Mutating a nanobody against ribosomal protein bL12

The target was the large ribosomal subunit protein bL12 from Caulobacter vibrioides.

Target sequence: MSKLEKLVEELSTLSVLEAAELSKLLEEKWGVSAAAPVAVAAAGGAAAAPAEAAEEQTEFTVVLVDGGDKKINVIKEVRGVRPDLGLKEAKDLVEGAPQNVVENVSKQQAEEISKKLTEAGAKIQIK

Starting nanobody, numbered sequentially rather than by an antibody scheme: QVQLQESGGGLVQAGGSLRLSCAASGFTFSTFAMGWYRQAPGKEREFVAAIDKYGNTYYADSVKGRFTISRDNAKNTVYLQMNSLKPEDTAVYYCAASQRENGKGRRYWGQGTQVTVSS

This is the structural model for those sequences.
Amino acid sequence: MSKLEKLVEELSTLSVLEAAELSKLLEEKWGVSAAAPVAVAAAGGAAAAPAEAAEEQTEFTVVLVDGGDKKINVIKEVRGVRPDLGLKEAKDLVEGAPQNVVENVSKQQAEEISKKLTEAGAKIQIK
Amino acid sequence: QVQLQESGGGLVQAGGSLRLSCAASGFTFSTFAMGWYRQAPGKEREFVAAIDKYGNTYYADSVKGRFTISRDNAKNTVYLQMNSLKPEDTAVYYCAASQRENGKGRRYWGQGTQVTVSS
Repeated sequence: MSKLEKLVEELSTLSVLEAAELSKLLEEKWGVSAAAPVAVAAAGGAAAAPAEAAEEQTEFTVVLVDGGDKKINVIKEVRGVRPDLGLKEAKDLVEGAPQNVVENVSKQQAEEISKKLTEAGAKIQIK
Repeated sequence: QVQLQESGGGLVQAGGSLRLSCAASGFTFSTFAMGWYRQAPGKEREFVAAIDKYGNTYYADSVKGRFTISRDNAKNTVYLQMNSLKPEDTAVYYCAASQRENGKGRRYWGQGTQVTVSS
């Protein structure tokens, strides 16, 4: 009842954001040793089945891939989605595409933002 | 000084393949997103593909499944493998480099390489 219990206590002091970041770093460092091939084959066959719906992604990132030919409209919509950005900051975000516009939003929010930005002329990807 | 030099363009028959390369210098390649754009005569320049500094790739719908972007940070080079080429892919292809650092956005363009796909 040893090393693991001490780690649990120290990890319990982390904020939710820090815990999420640590989990990601550990998965990368350990190479995601849970790469079990058998379950993937069943899940692959169940790709037409609803089992995958029970394990859905809940946080999404909207990526501005390209600002298109009407960048002014895209900049305006970016400011609407990110009201913390001034005009210059939004222009710089569009100029530096691909760039994340929002991170860790719901599927509905991601789709709504993607629709608005796409209608303004942007190329968007949700991940 | 920033330089982006495209190569690998040319004339190819429909259904054929080409591989474009873009050699970059004058900036820290690994911190930039790299991309390919194209411009056909009489049309505005359009996005084709991009690869960010983390290796995530993005494609225009018209090329998805046919084109593959990749990068080699050791050689400061980005590639565009173009398969199953169509006459509609005929354009000047431009390499682009972009970055947003400390809130400042930057974008550099190459001079372009002609790709012509004949029927």

All structures and outcomes here were computed predictions, and none was confirmed by experiment.

1. Mutating tyrosine 54 to aspartate, in the nanobody's CDR2, gave a better predicted binder, which became the running best. Neither the aromatic ring nor the small acidic side chain that replaced it made a persistent contact with the target, so the contacts did not explain the gain.

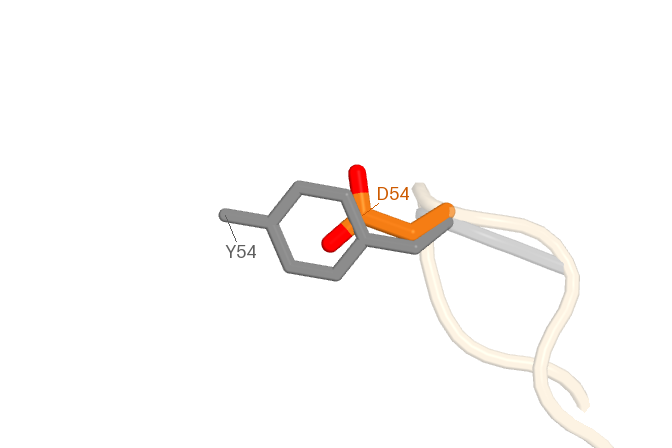
Tyrosine 54 to aspartate, with the old side chain in gray and the new one in orange; target residues, blue in the close-ups, are too distant to appear here. Here and below, any dashes link polar atoms that lie close in one sampled model; some don't hold up in repeat predictions, and the text doesn't count them.

2. Changing threonine 57 to isoleucine, also in CDR2, was computed to be slightly favorable, and the mutation was kept. Both residues only grazed Gln125, on a strand of the target. Isoleucine preserved the branched shape of threonine while giving up its hydroxyl, but no new contact accounted for the small benefit.

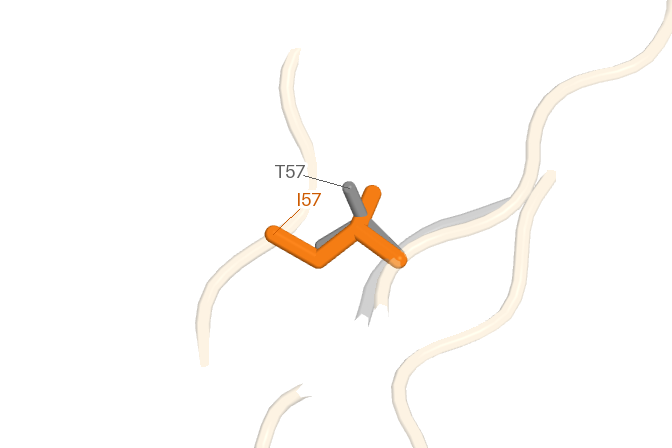
Threonine 57 to isoleucine, with the earlier binder superimposed on the new pose and no target residue near enough to draw.

3. With the CDR2 mutation of tyrosine 58 to valine, the nanobody was predicted to bind far more weakly, and the running best stood. Tyr58 had lain against the target's Val63, Val65, Pro98 and Gln125, a largely nonpolar patch formed by strands and a loop. The valine variant could not be placed reliably on the target. A short, branched side chain was probably unable to cover the surface that the ring had spanned.

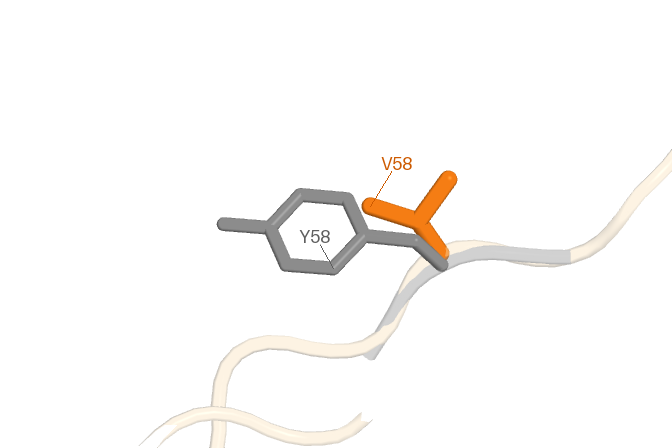
Tyrosine 58 to valine, with the earlier binder overlaid on the new pose and no target residue within drawing range.

4. Taking tyrosine 58 to isoleucine also produced a far poorer predicted binder, so tyrosine stayed. The ring's packing against target Val63, Val65, Pro98 and Gln125 again gave way to an uncertain binding arrangement. Since isoleucine is larger than valine and strongly hydrophobic, nonpolar character alone seemed insufficient, and the patch probably needed the reach or flat face of tyrosine.

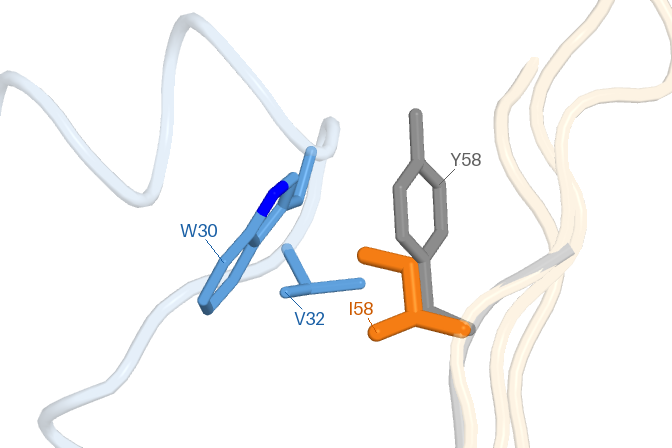
Tyrosine 58 to isoleucine, with the earlier binder superimposed on the new pose and target Trp30 and Val32 shown.

5. In CDR3, arginine 100 to leucine was predicted to tighten binding and was carried forward. Arg100 had rested against the target's Leu93 and Gln99, without forming a salt bridge. Leu100 kept both contacts and also packed against Asp92, the neighbor of Leu93 in a target helix. The site appeared to reward nonpolar packing, which a compact leucine could supply without the cost of confining a long, charged side chain.

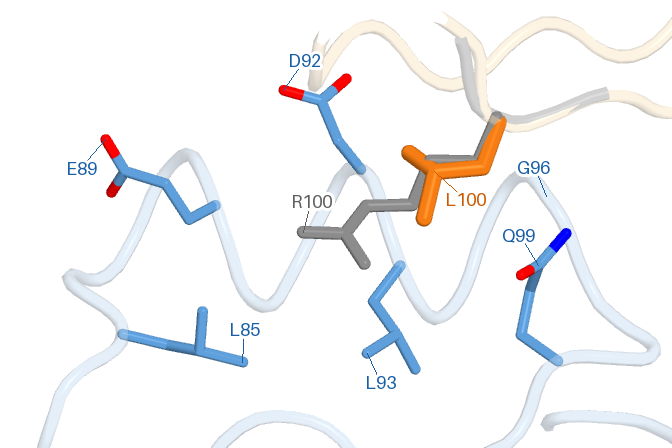
Arginine 100 to leucine, among target Leu85, Glu89, Asp92, Leu93, Gly96 and Gln99.

6. Next door in CDR3, glutamine 99 to leucine was computed to be unfavorable and was dropped. Either side chain made only glancing contact with target Gly96, but the surroundings shifted. The nanobody's Arg107 gained a salt bridge to target Asp66 and moved away from the like charge of Lys71, while losing its packing on Glu95. Meanwhile, the nanobody's Arg45 approached that same lysine. These mixed changes offered no clear cause, though leucine may have been poorly suited to a position with so little target surface to bury it.

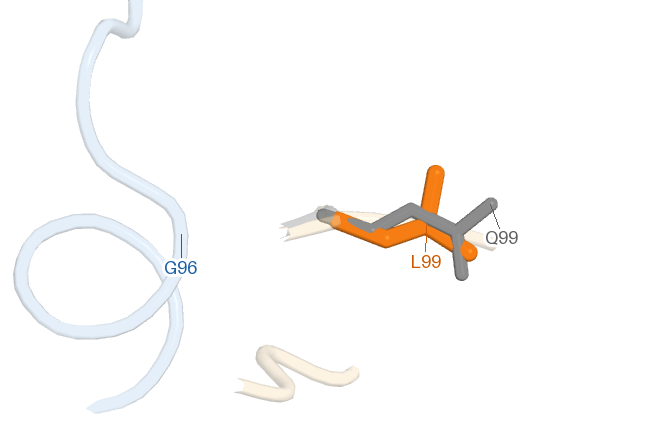
Glutamine 99 to leucine in the nanobody, beside target Gly96.

7. Mutating arginine 107 to serine, in CDR3, made a poorer predicted binder, and arginine was retained. Despite lying near the target's positive Lys71, Arg107 had hydrogen-bonded to the backbone of target Glu95 and Ala97 and packed against Glu95. Ser107 still packed against Glu95 and formed a hydrogen bond with it, but the backbone bonds were gone. Elsewhere, nanobody Ala33 lost contact with target Pro98, and nanobody Arg45 gained a hydrogen bond to the backbone of target Gly68. Arginine's reach to the backbone was probably worth more than any repulsion it incurred.

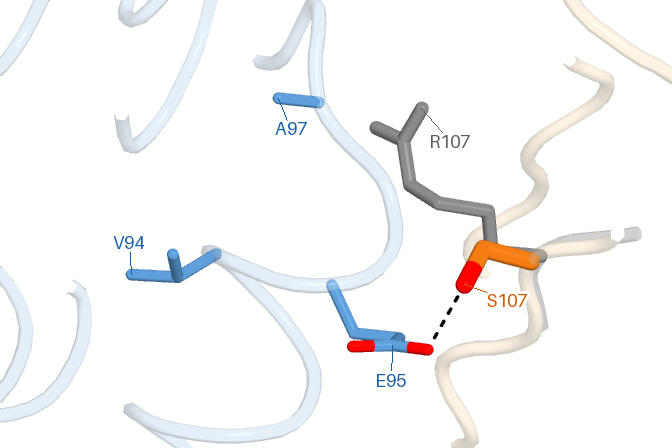
Arginine 107 to serine, with target Val94, Glu95 and Ala97.

8. The mutation of leucine 100 to proline was computed to be strongly unfavorable and was discarded. Leucine had fitted against target Asp92, Leu93 and Gln99, whereas the proline variant had no dependable predicted placement. Proline restricts the backbone and lacks an amide hydrogen, so it may have distorted CDR3 as well as removing leucine's packing.

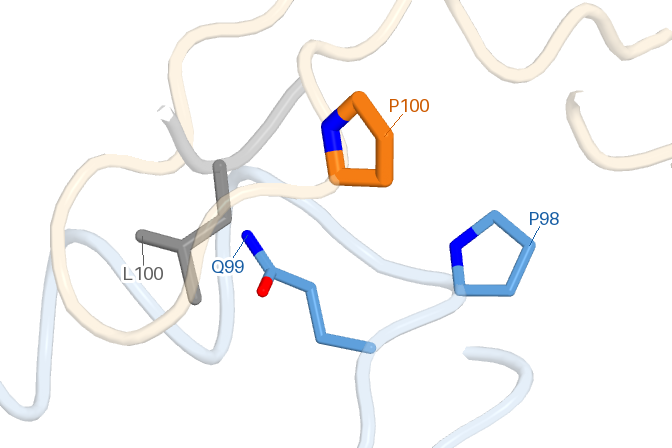
Leucine 100 to proline, with the earlier binder overlaid on the new pose and target Pro98 and Gln99 shown.

9. Changing lysine 104 to histidine, in CDR3, left predicted binding about the same, and the running best kept its lysine. Lys104 had only brushed target Asp92. His104 brushed both Asp92 and Lys88, and nanobody Ala50 came to rest on target Pro98. These additions brought no evident benefit, consistent with a position at the rim of the interface.

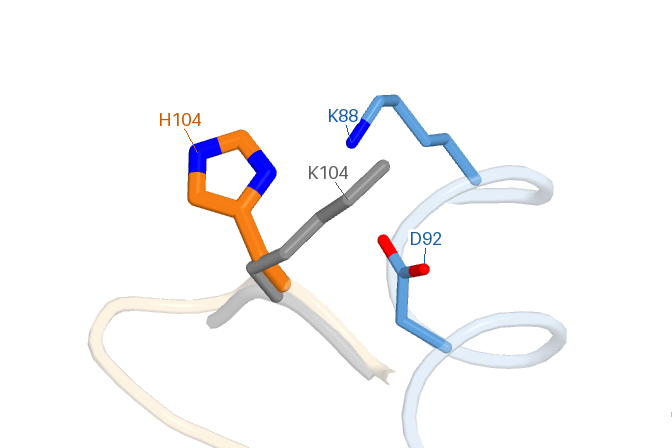
Lysine 104 to histidine, near target Lys88 and Asp92.

10. At the same position, lysine 104 to isoleucine gave what was probably a poorer predicted binder, and it was not adopted. The light touch on target Asp92 persisted, and nanobody Ala50 again settled against target Pro98, so the contacts showed no obvious loss. Given that histidine had been tolerated, this position may have preferred a polar side chain to a branched, nonpolar one.

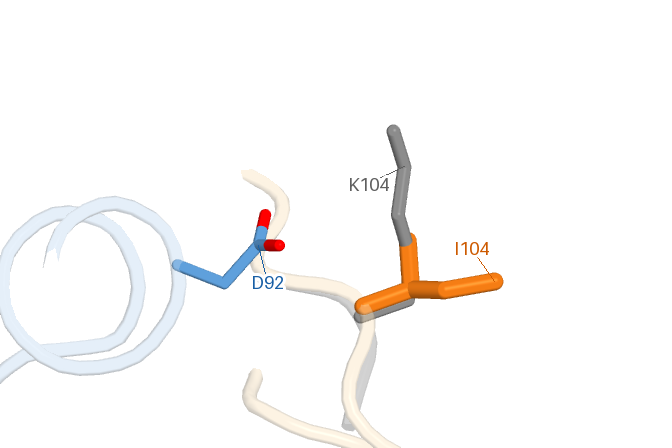
Lysine 104 to isoleucine, next to target Asp92.

11. This round repeated tyrosine 58 to isoleucine, now with Leu100 in the nanobody, and binding was again predicted to be far weaker. Without the ring on target Val63, Val65, Pro98 and Gln125, no trustworthy arrangement of the complex emerged. The improved CDR3 evidently could not make up for the loss in CDR2, and Tyr58 remained.

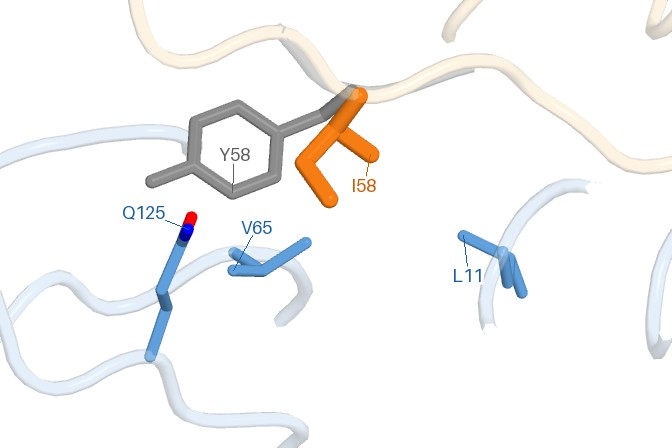
Tyrosine 58 to isoleucine, with the earlier binder superimposed on the new pose and target Leu11, Val65 and Gln125 shown.

12. In CDR2, asparagine 56 to glutamine was computed to be roughly neutral, leaving the running best unchanged. Lengthening the amide side chain traded a marginal contact with target Lys127 for an equally marginal one with Gln125. Nanobody Arg45 drew near target Lys71, and nanobody Arg107 stopped packing against target Glu95. Both shifts had also appeared in round 6, which suggested that they were not enough to explain that earlier loss.

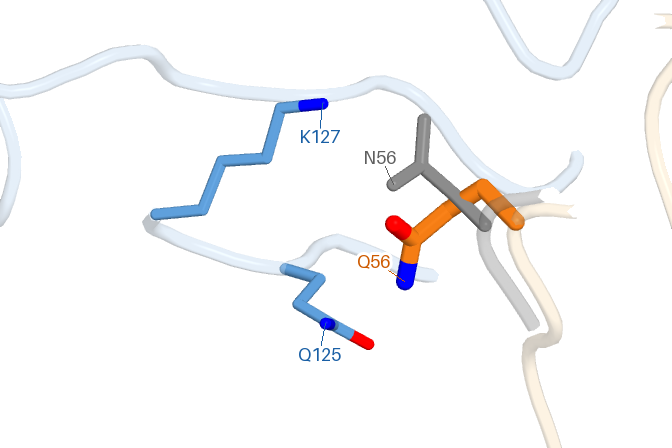
Asparagine 56 to glutamine, with target Gln125 and Lys127.

13. Mutating leucine 100 to aspartate yielded a far poorer predicted binder, so leucine was kept. Where Leu100 had sat against target Asp92, Leu93 and Gln99, the variant's position on the target was too uncertain to assign contacts. In the original arrangement, its carboxylate would have faced both the acidic Asp92 and the nonpolar Leu93. Charge repulsion and the cost of shedding water were plausible reasons why aspartate failed where arginine had been tolerated.

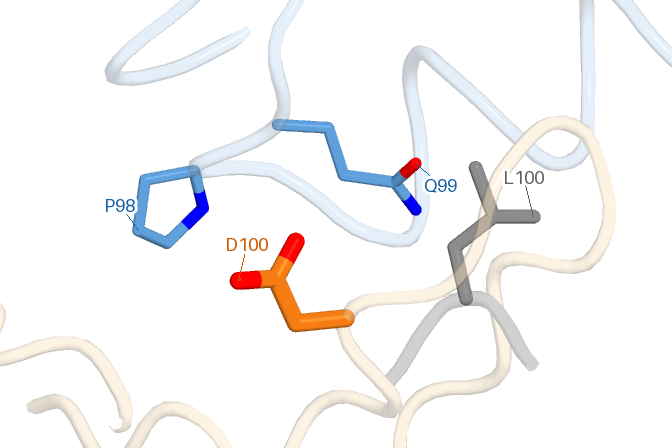
Leucine 100 to aspartate, with the earlier binder overlaid on the new pose and target Pro98 and Gln99 drawn.

14. After the CDR3 mutation of glycine 105 to histidine, the nanobody was predicted to bind much more weakly, and the change was rejected. Gly105 had hydrogen-bonded through its backbone to target Asp92, while the histidine variant found no well-defined seat on the target. Glycine permits close approaches and unusual backbone angles, and a bulky ring could have interfered with either.

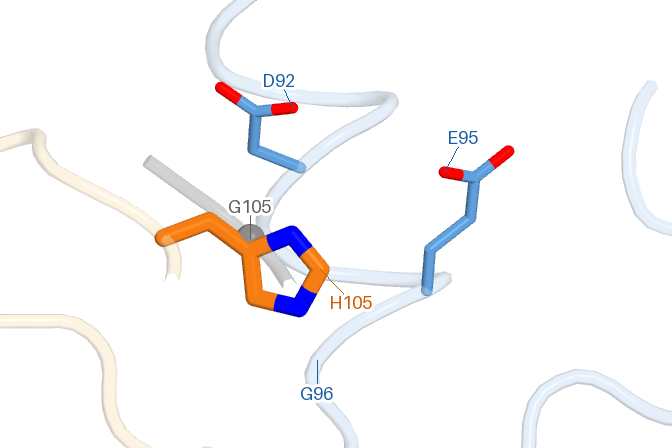
Glycine 105 to histidine, with target Asp92, Glu95 and Gly96.

15. Changing glutamine 99 to serine, in CDR3, gave a slightly better predicted binder and a new running best. Like glutamine, serine only skimmed target Gly96, so direct contacts did not account for the difference. Taken with the leucine result in round 6, this hinted that a small, polar residue suited this part of the loop.

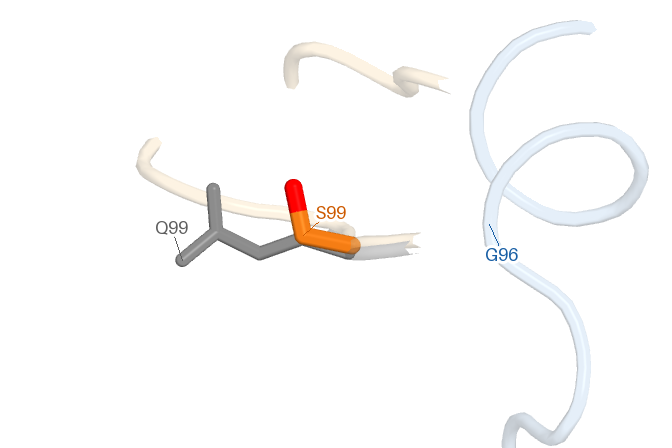
Glutamine 99 to serine in the nanobody, beside target Gly96.

The best design overall combined tyrosine 54 to aspartate, threonine 57 to isoleucine, glutamine 99 to serine and arginine 100 to leucine. It was predicted to bind far more tightly than the starting nanobody, and its interface was modelled with confidence.

Final sequence: QVQLQESGGGLVQAGGSLRLSCAASGFTFSTFAMGWYRQAPGKEREFVAAIDKDGNIYYADSVKGRFTISRDNAKNTVYLQMNSLKPEDTAVYYCAASSLENGKGRRYWGQGTQVTVSS

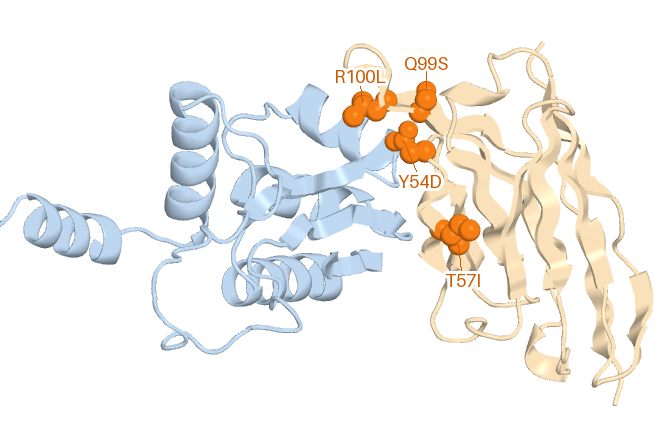
The whole final complex, with the target in pale blue, the nanobody in pale orange and the side chains that differ from the start as orange spheres.

Against this target, the predictions favored a binder built around Tyr58, Leu100, Gly105 and Arg107. Position 58 appeared to need a broad aromatic side chain over the target's Val63, Val65, Pro98 and Gln125, and position 100 did best with a nonpolar leucine against the target's Asp92, Leu93 and Gln99. Glycine was preferred at 105, where the backbone bonded to target Asp92, as was a long hydrogen-bond donor at 107, reaching the backbone of target Glu95 and Ala97.

Other modelled contacts supported these, although no mutation tested them. In the nanobody framework, Tyr37 hydrogen-bonded to target Asp66, Phe47 lay against target Val65, Asp66 and Lys123, and Asp61 formed a salt bridge with that lysine. From the nanobody's loops, Ala33 met target Pro98, while Ser98 rested on target Gly96 and bonded to the backbone of Ala97.

Away from the main contacts, the predictions favored aspartate at binder position 54 and, slightly, isoleucine at 57 and serine at 99, while glutamine at 56 and histidine at 104 made little difference. The choices most clearly to avoid were valine or isoleucine at 58, proline or aspartate at 100, and a bulky histidine at 105. Serine at 107, leucine at 99 and probably isoleucine at 104 carried smaller predicted penalties.